# Designing an antibody Fv against a PH domain-containing protein from Eubacteriales

Target (residues unprefixed): MGAQYVKEFNADLGELSLLAGGKHWKRFHASKIIKFQRTTGIKKILFFSKPVERIEVHVQGEDAPYIIEKGIIKDDFQWIVDVLKRFAEKNKVPFNE

Starting Fv (heavy chain H: and light chain L:, each numbered sequentially): VH: QVQLVQSGAEVKKPGSSVKVSCKASGGSISDFAISWVRQAPGQGLEWMGWIVPDFDATNYAQKFQGRVIITADESSNTAYMELNSLKSEDTAVYYCAKVPWYTWEDSGSSSGNAFDIWGQGTMVTVSS VL: DIVLTQTPLSLPVSLGDQASISCRSSQSLDDSDDEIELHWYLQKPGQSPKLLIYKVSNRASGVPDRFSGSGSGTDFTLKISRVEAEDLGVYFCSQVTSSGRYTFGAGTKLELK

Modelled complex:
Amino acid sequence: MGAQYVKEFNADLGELSLLAGGKHWKRFHASKIIKFQRTTGIKKILFFSKPVERIEVHVQGEDAPYIIEKGIIKDDFQWIVDVLKRFAEKNKVPFNE
Amino acid sequence: QVQLVQSGAEVKKPGSSVKVSCKASGGSISDFAISWVRQAPGQGLEWMGWIVPDFDATNYAQKFQGRVIITADESSNTAYMELNSLKSEDTAVYYCAKVPWYTWEDSGSSSGNAFDIWGQGTMVTVSS
Amino acid sequence: DIVLTQTPLSLPVSLGDQASISCRSSQSLDDSDDEIELHWYLQKPGQSPKLLIYKVSNRASGVPDRFSGSGSGTDFTLKISRVEAEDLGVYFCSQVTSSGRYTFGAGTKLELK
């Protein structure tokens, strides 16, 4: 699989758990998370466009970020934003918007 | 970083078909377009077509219309180019290349519709 | 069908020379768009092409500032202020129309005298 689209996540204290690409949970200590990158706007590829709202989770040692995207993950997206912002603040991880 | 890794070299007889794969890593093919470009020995680059999987869209160069089929399998993060009714003049290296996505706010600072990442190429030889 | 004509097809140089490569389009690329989709690629011997210059004048990541692009309308130029051995190879210009159709120039081989 290319970039890992997240189906479920759990953020607890200093650990982020992601269910992406398959059936296996991956756990990351906050110290391994480089940044969260939020993207909101109109996505363009060639001459096509559509709305996009996602959070990328960039992890040390991973070649690709994990993708939490509105419309793919089941949870309410604003709730996800709030949870990850609190996790990032508590663990001193950059959260870029 | 996105990487594109292509299937291995192939030797084909005239009249047959070839299907070359292009597997992406470091990004999802749902987030970009995959273009196919070929290069005959000692010759220049020739655009064949592209696929935009997220929009279910394809476009083919007029020269290849009716002979080329470009597809994508998002579950395997792999694009494919199939060229039918092969002739000796189809002997070439076949490249896949990526066109990135960007947001409207970033359009001025993006590479636009350039091919920013290329696969390693797949040699297809058509001979009797 | 926008045809890109590159000149020269072969450009022999000595290291340290200035080099200039031309790409001329059969139609103006200034089609009411602020950004012209004219790009340059370098293919070094035995390698895949790599993006060098995008949208006329912007250097791709990692491209040294001795490379510069310019032009408008139908006339575009790639310049190398001081050629180094790593710059040798074939340079291609490319464009894409609003219809999504790409074309390439025939290439300019930059080679040692």

All structures and binding outcomes described here were computed, and none was measured.

## Step 1: H:G26L and H:D54A

H:G26, in CDR-H1, lay at the fringe of the interface, while H:D54, in CDR-H2, formed salt bridges with the target's K43 and K50. Mutating them to leucine and alanine yielded a binder predicted to grip the target less firmly than its parent, the starting design. No reliable pose emerged. Alanine cannot pair with lysines, a plausible cost, although the leucine may also have mattered.

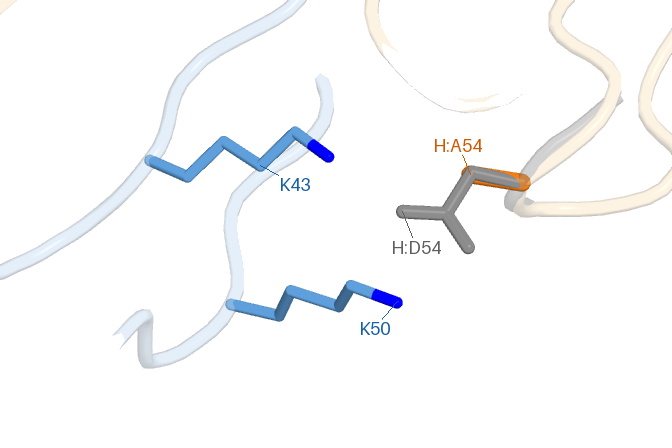
H:D54A overlaid on the parent's pose near K43 and K50, with the old side chain gray, the new one orange and target residues blue. In every panel, a dashed line is a polar contact in that particular model; the text follows the consensus of the predictions, so the two can differ.

## Step 2: H:G27Y, H:F32A and H:F55L

In CDR-H1, H:G27 grazed A64 and H:F32 grazed I45, whereas H:F55 in CDR-H2 lay against I45, F48, S49 and K50. With all three mutations in place, the binder underperformed the parent in the prediction. Its placement was uncertain. Leucine may cover that broad patch less well than an aromatic ring, or the other mutations may have reshaped CDR-H1.

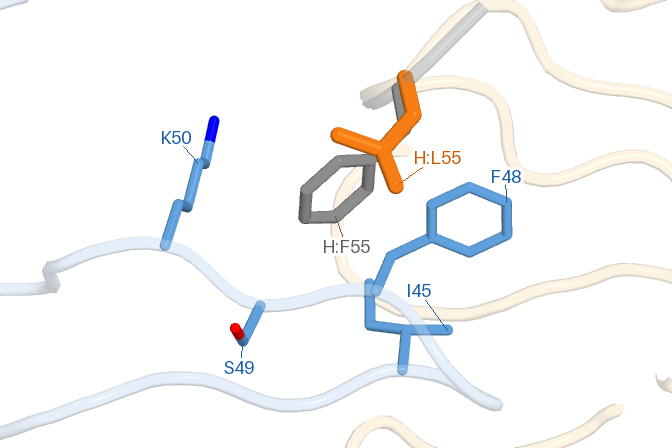
H:F55L overlaid on the parent's pose, with I45, F48, S49 and K50.

## Step 3: H:D31G, H:E105Q and L:S98H

H:D31, in CDR-H1, hydrogen-bonded to Y5 and formed salt bridges with K43 and R54, though it sat near the like-charged E69. H:E105 in CDR-H3 only brushed T40 and G41, and L:S98 in CDR-L3 brushed F47. The model suggested that these mutations left affinity lower than before. It gave no dependable pose, but removing the well-connected aspartate was the most obvious suspect.

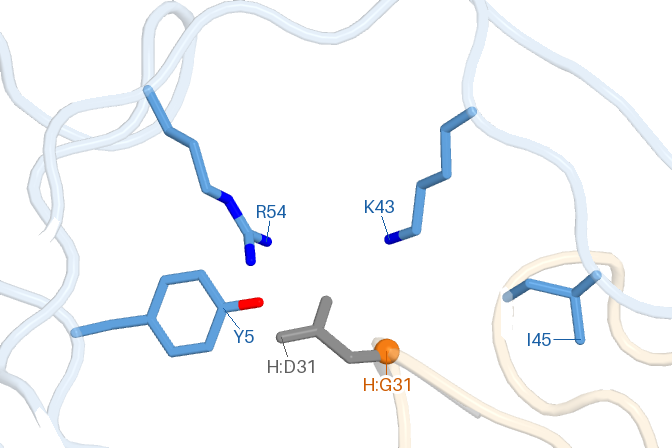
H:D31G overlaid on the parent's pose, with Y5, K43, I45 and R54.

## Step 4: H:D54W and H:F55V

These CDR-H2 neighbours supplied salt bridges to K43 and K50 and a ring against I45 and F48. Given tryptophan and valine instead, the binder was predicted to bind far less readily. No convincing complex formed in the model. Losing charge pairing and aromatic coverage together probably stripped this loop of much of its hold.

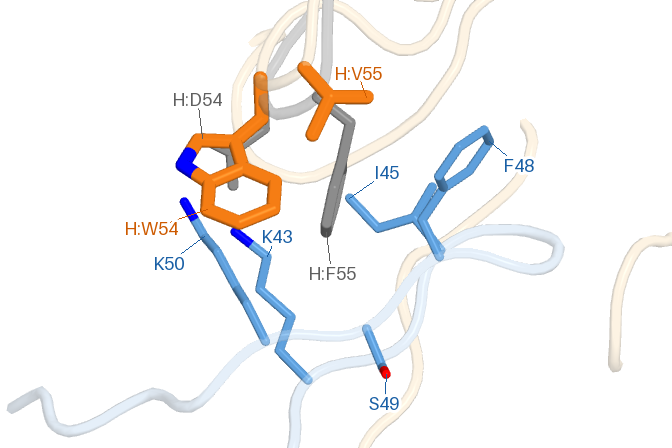
H:D54W and H:F55V overlaid on the parent's pose, with K43, I45, F48, S49 and K50.

## Step 5: H:Y102E and L:S98D

H:Y102, in CDR-H3, rested on K44 and shared a backbone hydrogen bond with it, while L:S98 hardly reached F47. Making both acidic yielded a binder with a weaker predicted grip. The pose was unresolved. Glutamate might seem a natural partner for K44, but the ring may have been worth more, and aspartate beside the nonpolar F47 may also have been unwelcome.

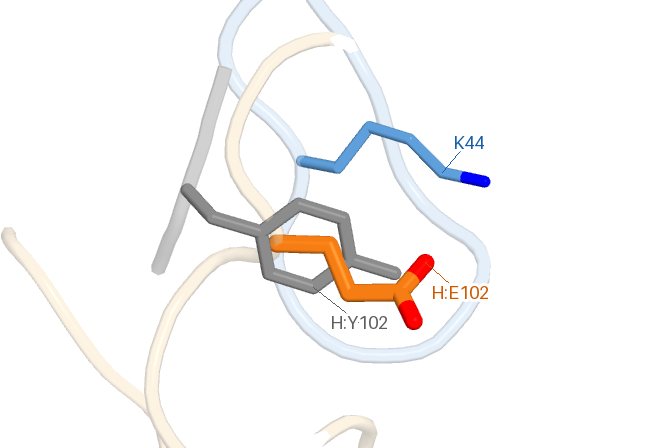
H:Y102E overlaid on the parent's pose, with K44.

## Step 6: H:W101D and H:W104Y

Both tryptophans belonged to CDR-H3. H:W101 lay on T39, K43 and I45, and H:W104 touched K44 and bonded to I42 through the backbone. With aspartate and tyrosine in place, the binder roughly matched the parent in the prediction.

The pose shifted. H:D101 made no lasting contact, but H:Y104 met Y5, I42, K43, E69 and I72. H:Y102 moved onto K43 and I45, and H:T103 took over its backbone bond to K44. These gains seemingly offset the losses, which included both H:D31 salt bridges. The parent was retained.

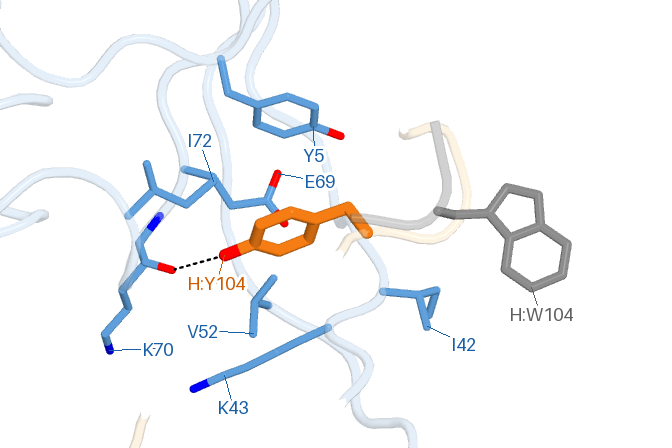
H:W104Y, with the old binder overlaid on the new pose, among Y5, I42, K43, V52, E69, K70 and I72.

## Step 7: H:D54P, H:F55L and L:S98D

H:D54 paired with K43 and K50, H:F55 covered the patch around F48, and L:S98 skimmed F47. The model suggested that the three mutations lowered affinity. It could not place the binder with confidence. As in step 4, both the acid and the ring of CDR-H2 were gone, and proline may have strained the loop as well.

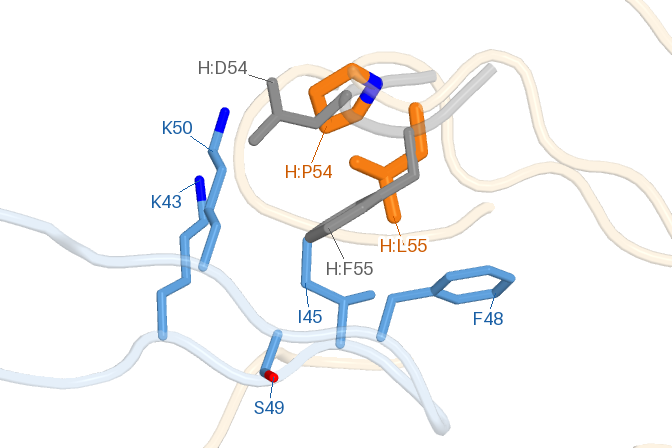
H:F55L and H:D54P overlaid on the parent's pose, with K43, I45, F48, S49 and K50.

## Step 8: H:D31P and H:A33S

In CDR-H1, H:D31 engaged Y5, K43 and R54, and H:A33 sat against L46. Carrying proline and serine, the binder was expected to bind less readily. No trustworthy pose was found. Proline offers no charge and serine puts a hydroxyl beside a leucine, so either could have been responsible.

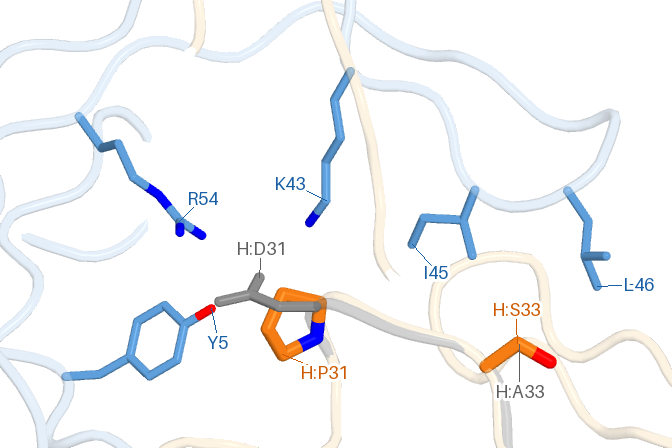
H:D31P and H:A33S overlaid on the parent's pose, with Y5, K43, I45, L46 and R54.

## Step 9: H:N113Y

H:N113, in CDR-H3, touched only L46, in the target's short loop between two strands. Tyrosine here yielded a binder predicted to grip more firmly than the parent.

The new side chain lay against both L46 and F47 and hydrogen-bonded to the L46 backbone, while L:Y102 lost touch with L46. Tyrosine probably suited this loop because its ring can cover nonpolar side chains while its hydroxyl reaches exposed backbone. This design became the parent.

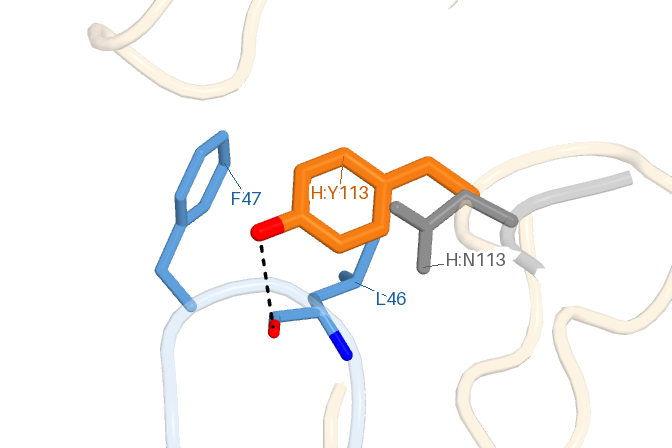
H:N113Y with L46 and F47.

## Step 10: H:S30E and H:W101D

H:S30, in CDR-H1, touched Y5 and made a backbone hydrogen bond to K43, and H:W101 lay on T39, K43 and I45. With both acids in place, the binder outperformed the parent in the prediction.

H:E30 kept the serine's contacts, and H:D101 had no stable partner. The pose shifted, adding contacts to Y5 from H:S28 and H:D31 and a backbone hydrogen bond between H:D54 and K50. H:D31 lost R54, and H:Y102 left K44. The new seating, or added negative charge near a lysine-rich surface, may explain the gain, but neither mutation was tested alone. Both were carried forward.

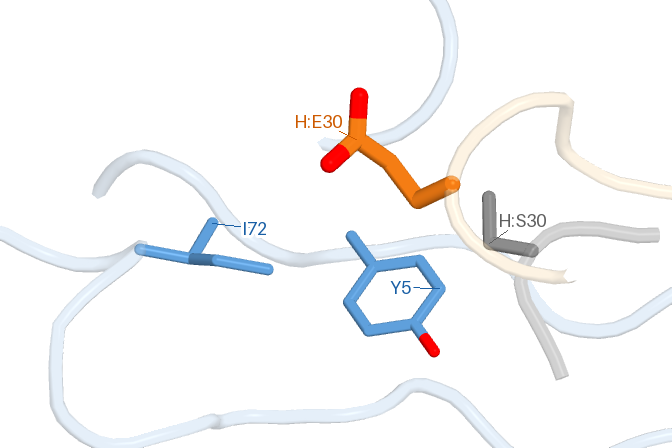
H:S30E with Y5 and I72.

## Step 11: H:V99F

H:V99, at the base of CDR-H3, rested against L46. The model suggested that phenylalanine left affinity about where it was. The ring still touched only L46, and H:D54 lost its backbone bond to K50. Extra bulk apparently found nothing more to cover, and the parent stayed.

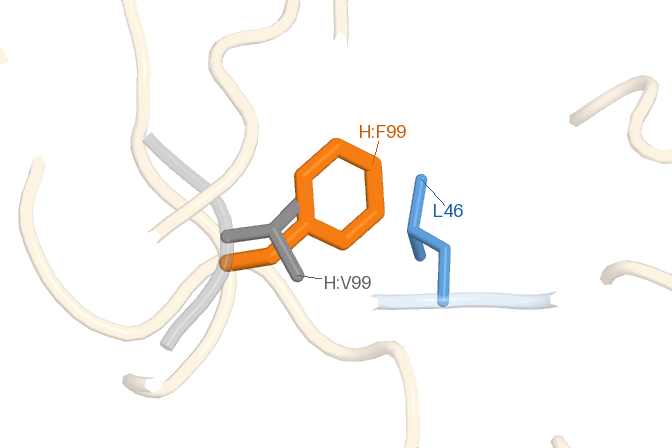
H:V99F with L46.

## Step 12: H:F32W and H:D54E

H:F32 had only a glancing contact with I45. H:D54, though near E69, bridged K43 and K50 and had a backbone bond to K50. With both lengthened or enlarged, the binder was predicted to bind far less readily.

H:W32 still only grazed I45. H:E54 kept the K50 salt bridge but lost K43 and the backbone bond. CDR-H3 regained a contact with K44 but lost others with I42, K43 and I45. Aspartate's exact reach probably mattered as well as its charge, though the tryptophan could share the blame.

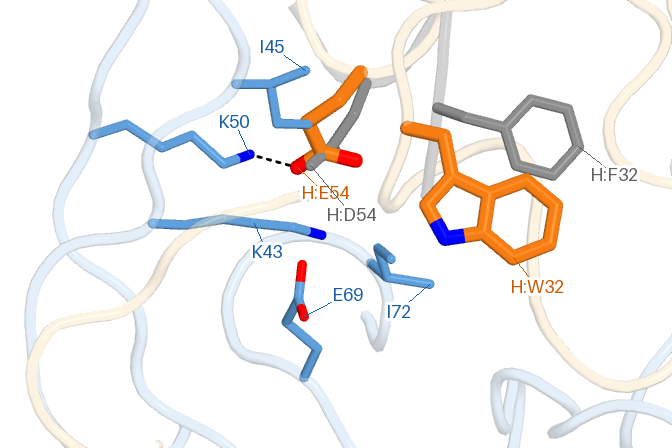
H:D54E and H:F32W with K43, I45, K50, E69 and I72.

## Step 13: H:G26E and H:A33V

H:G26 now lay lightly against the target's G2, and H:A33 sat on L46. Glutamate and valine yielded a binder with a much weaker predicted grip. No pose could be trusted. Valine may have crowded L46, or CDR-H1 may have needed the glycine's flexibility, which step 1 had also removed.

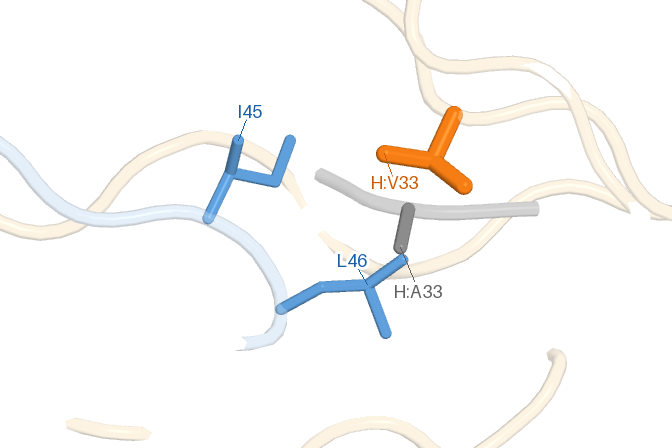
H:A33V with I45 and L46.

## Step 14: H:W50D

H:W50, in CDR-H2, lay against L46 and F48. With aspartate in place, the binder fell far below the parent in the prediction. H:D50 scarcely reached L46 and no longer met F48, and H:E30 slipped off Y5. This single mutation suggested that the target's nonpolar loop needed a broad hydrophobic wall here, which a small charged group could not supply.

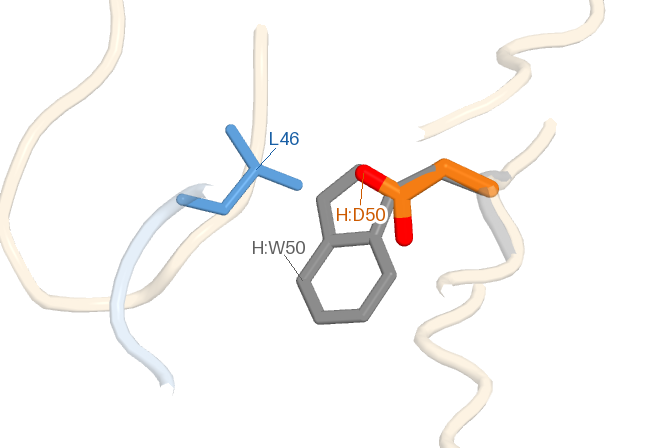
H:W50D, with the old binder overlaid on the new pose, beside L46.

## Step 15: H:Y113D

H:Y113 covered L46 and F47 and hydrogen-bonded to the L46 backbone. The model suggested that aspartate left affinity far lower than before.

H:D113 kept only the L46 contact. H:W50 picked up F47 and H:Y102 bonded to the K44 backbone, but H:A33 left L46, and H:S28 and H:E30 left Y5. Together with step 9, this pointed to the value of the ring and hydroxyl, and to a likely penalty for charge against this loop.

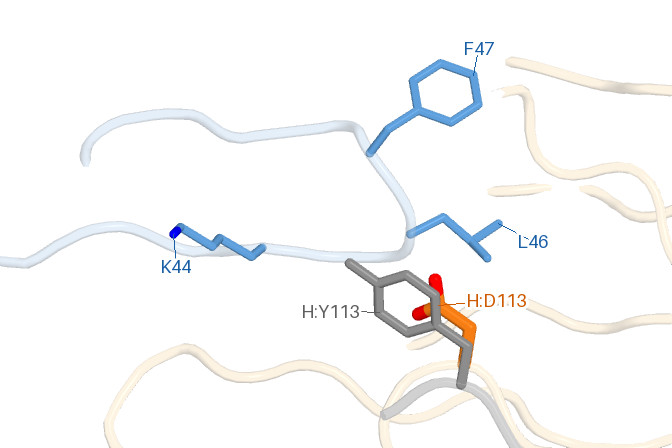
H:Y113D with K44, L46 and F47.

## Step 16: H:D31Y and L:V96Y

H:D31 packed against Y5, hydrogen-bonded to it and paired with K43, while L:V96 in CDR-L3 touched F47. Given two tyrosines, the binder was expected to bind far less readily. Its position was left undetermined. The lost charge pair or crowding at either site could account for the drop.

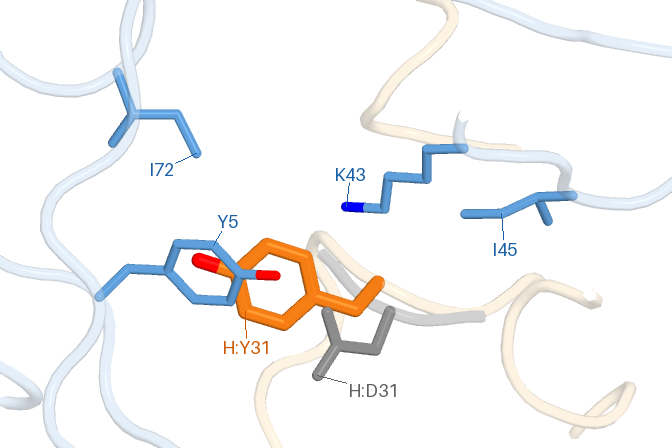
H:D31Y overlaid on the parent's pose, with Y5, K43, I45 and I72.

## Step 17: H:V99N, H:Y102F and L:S98N

H:V99 touched L46, H:Y102 lay on K43 and I45 and hydrogen-bonded to R54, and L:S98 was only just within reach of F47. The three mutations yielded a binder predicted to grip more firmly.

H:N99 still touched L46, H:F102 kept the ring's packing without the R54 bond, and L:N98 made no persistent contact. F47 exchanged L:V96 for H:W50. These contacts did not clearly explain the gain, though they suggested that the hydroxyl at H:102 was dispensable. All three mutations entered the parent.

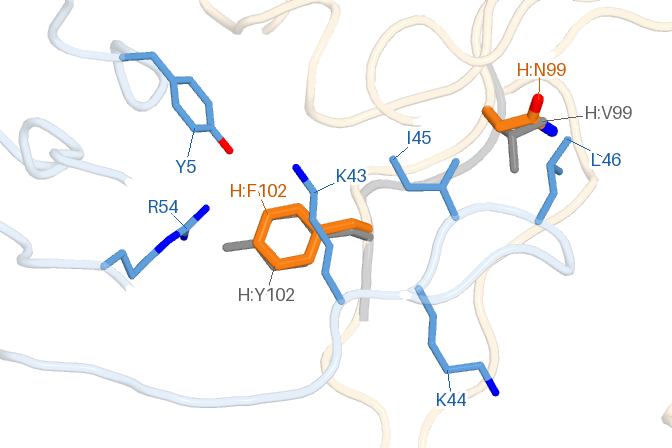
H:Y102F and H:V99N with Y5, K43, K44, I45, L46 and R54.

## Step 18: H:E30S, H:D31N and H:Y113L

H:E30 and H:D31 both engaged Y5 and K43, and H:Y113 lay on L46, now hydrogen-bonding to the F47 backbone. With the three mutations in place, the binder underperformed the parent in the prediction.

H:S30 kept the same contacts. H:N31 held Y5 but lost the K43 salt bridge, and H:L113 covered L46 and F47 without a hydrogen bond. H:V52 gained L46, while H:E105 lost K44. Packing largely survived, so the missing charges and hydrogen bond were the likelier causes. The parent was retained.

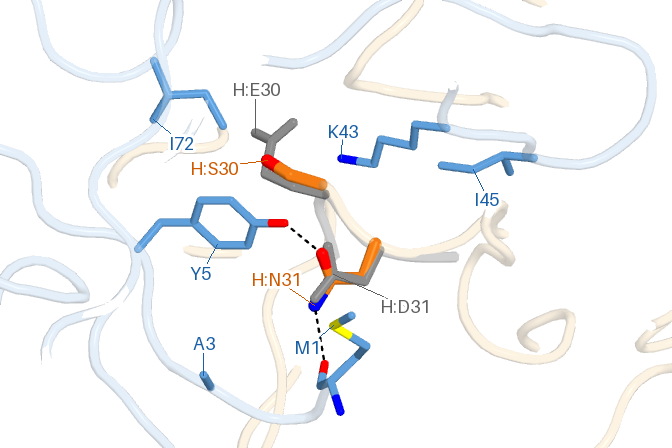
H:D31N and H:E30S with M1, A3, Y5, K43, I45 and I72.

## The final design

The best design was that of step 17: VH: QVQLVQSGAEVKKPGSSVKVSCKASGGSIEDFAISWVRQAPGQGLEWMGWIVPDFDATNYAQKFQGRVIITADESSNTAYMELNSLKSEDTAVYYCAKNPDFTWEDSGSSSGYAFDIWGQGTMVTVSS VL: DIVLTQTPLSLPVSLGDQASISCRSSQSLDDSDDEIELHWYLQKPGQSPKLLIYKVSNRASGVPDRFSGSGSGTDFTLKISRVEAEDLGVYFCSQVTNSGRYTFGAGTKLELK

It carried H:S30E, H:V99N, H:W101D, H:Y102F, H:N113Y and L:S98N. It was predicted to bind far better than the starting Fv, with moderate confidence in the modelled interface.

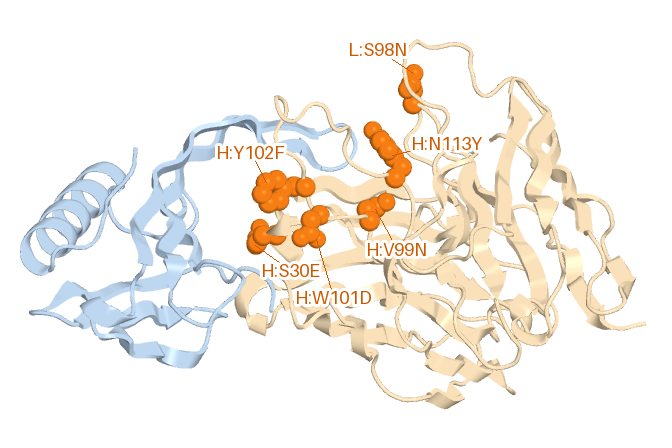
The whole final complex, with the target pale blue, the binder pale orange and side chains differing from the start as orange spheres.

## What this target wants from a binder

The predictions favored a heavy-chain pocket of aromatic and nonpolar residues around the target's I45, L46, F47 and F48. Single mutations gave the clearest evidence, supporting tryptophan at H:50 and tyrosine at H:113. H:F55, H:F102 and the small H:A33 added to this pocket, although they were changed only in combination. H:99 appeared tolerant of different sizes and polarities.

Beside the pocket, the predictions favored aspartates at H:31, facing Y5 and K43, and at H:54, facing K43 and K50. Every variant that replaced either did worse, always with other mutations present. CDR-H3 also ran along the target's strand, with backbone bonds from H:T103 to K44 and from H:E105 to I42, and with H:W104 packed broadly alongside. The original H:W101 was not required.

The predictions argued against charged groups at H:50 and H:113 and, less directly, against giving up H:G26 or the rings at H:55 and H:102. They favored keeping acids toward the target's lysines and aromatic surface against its hydrophobic loop.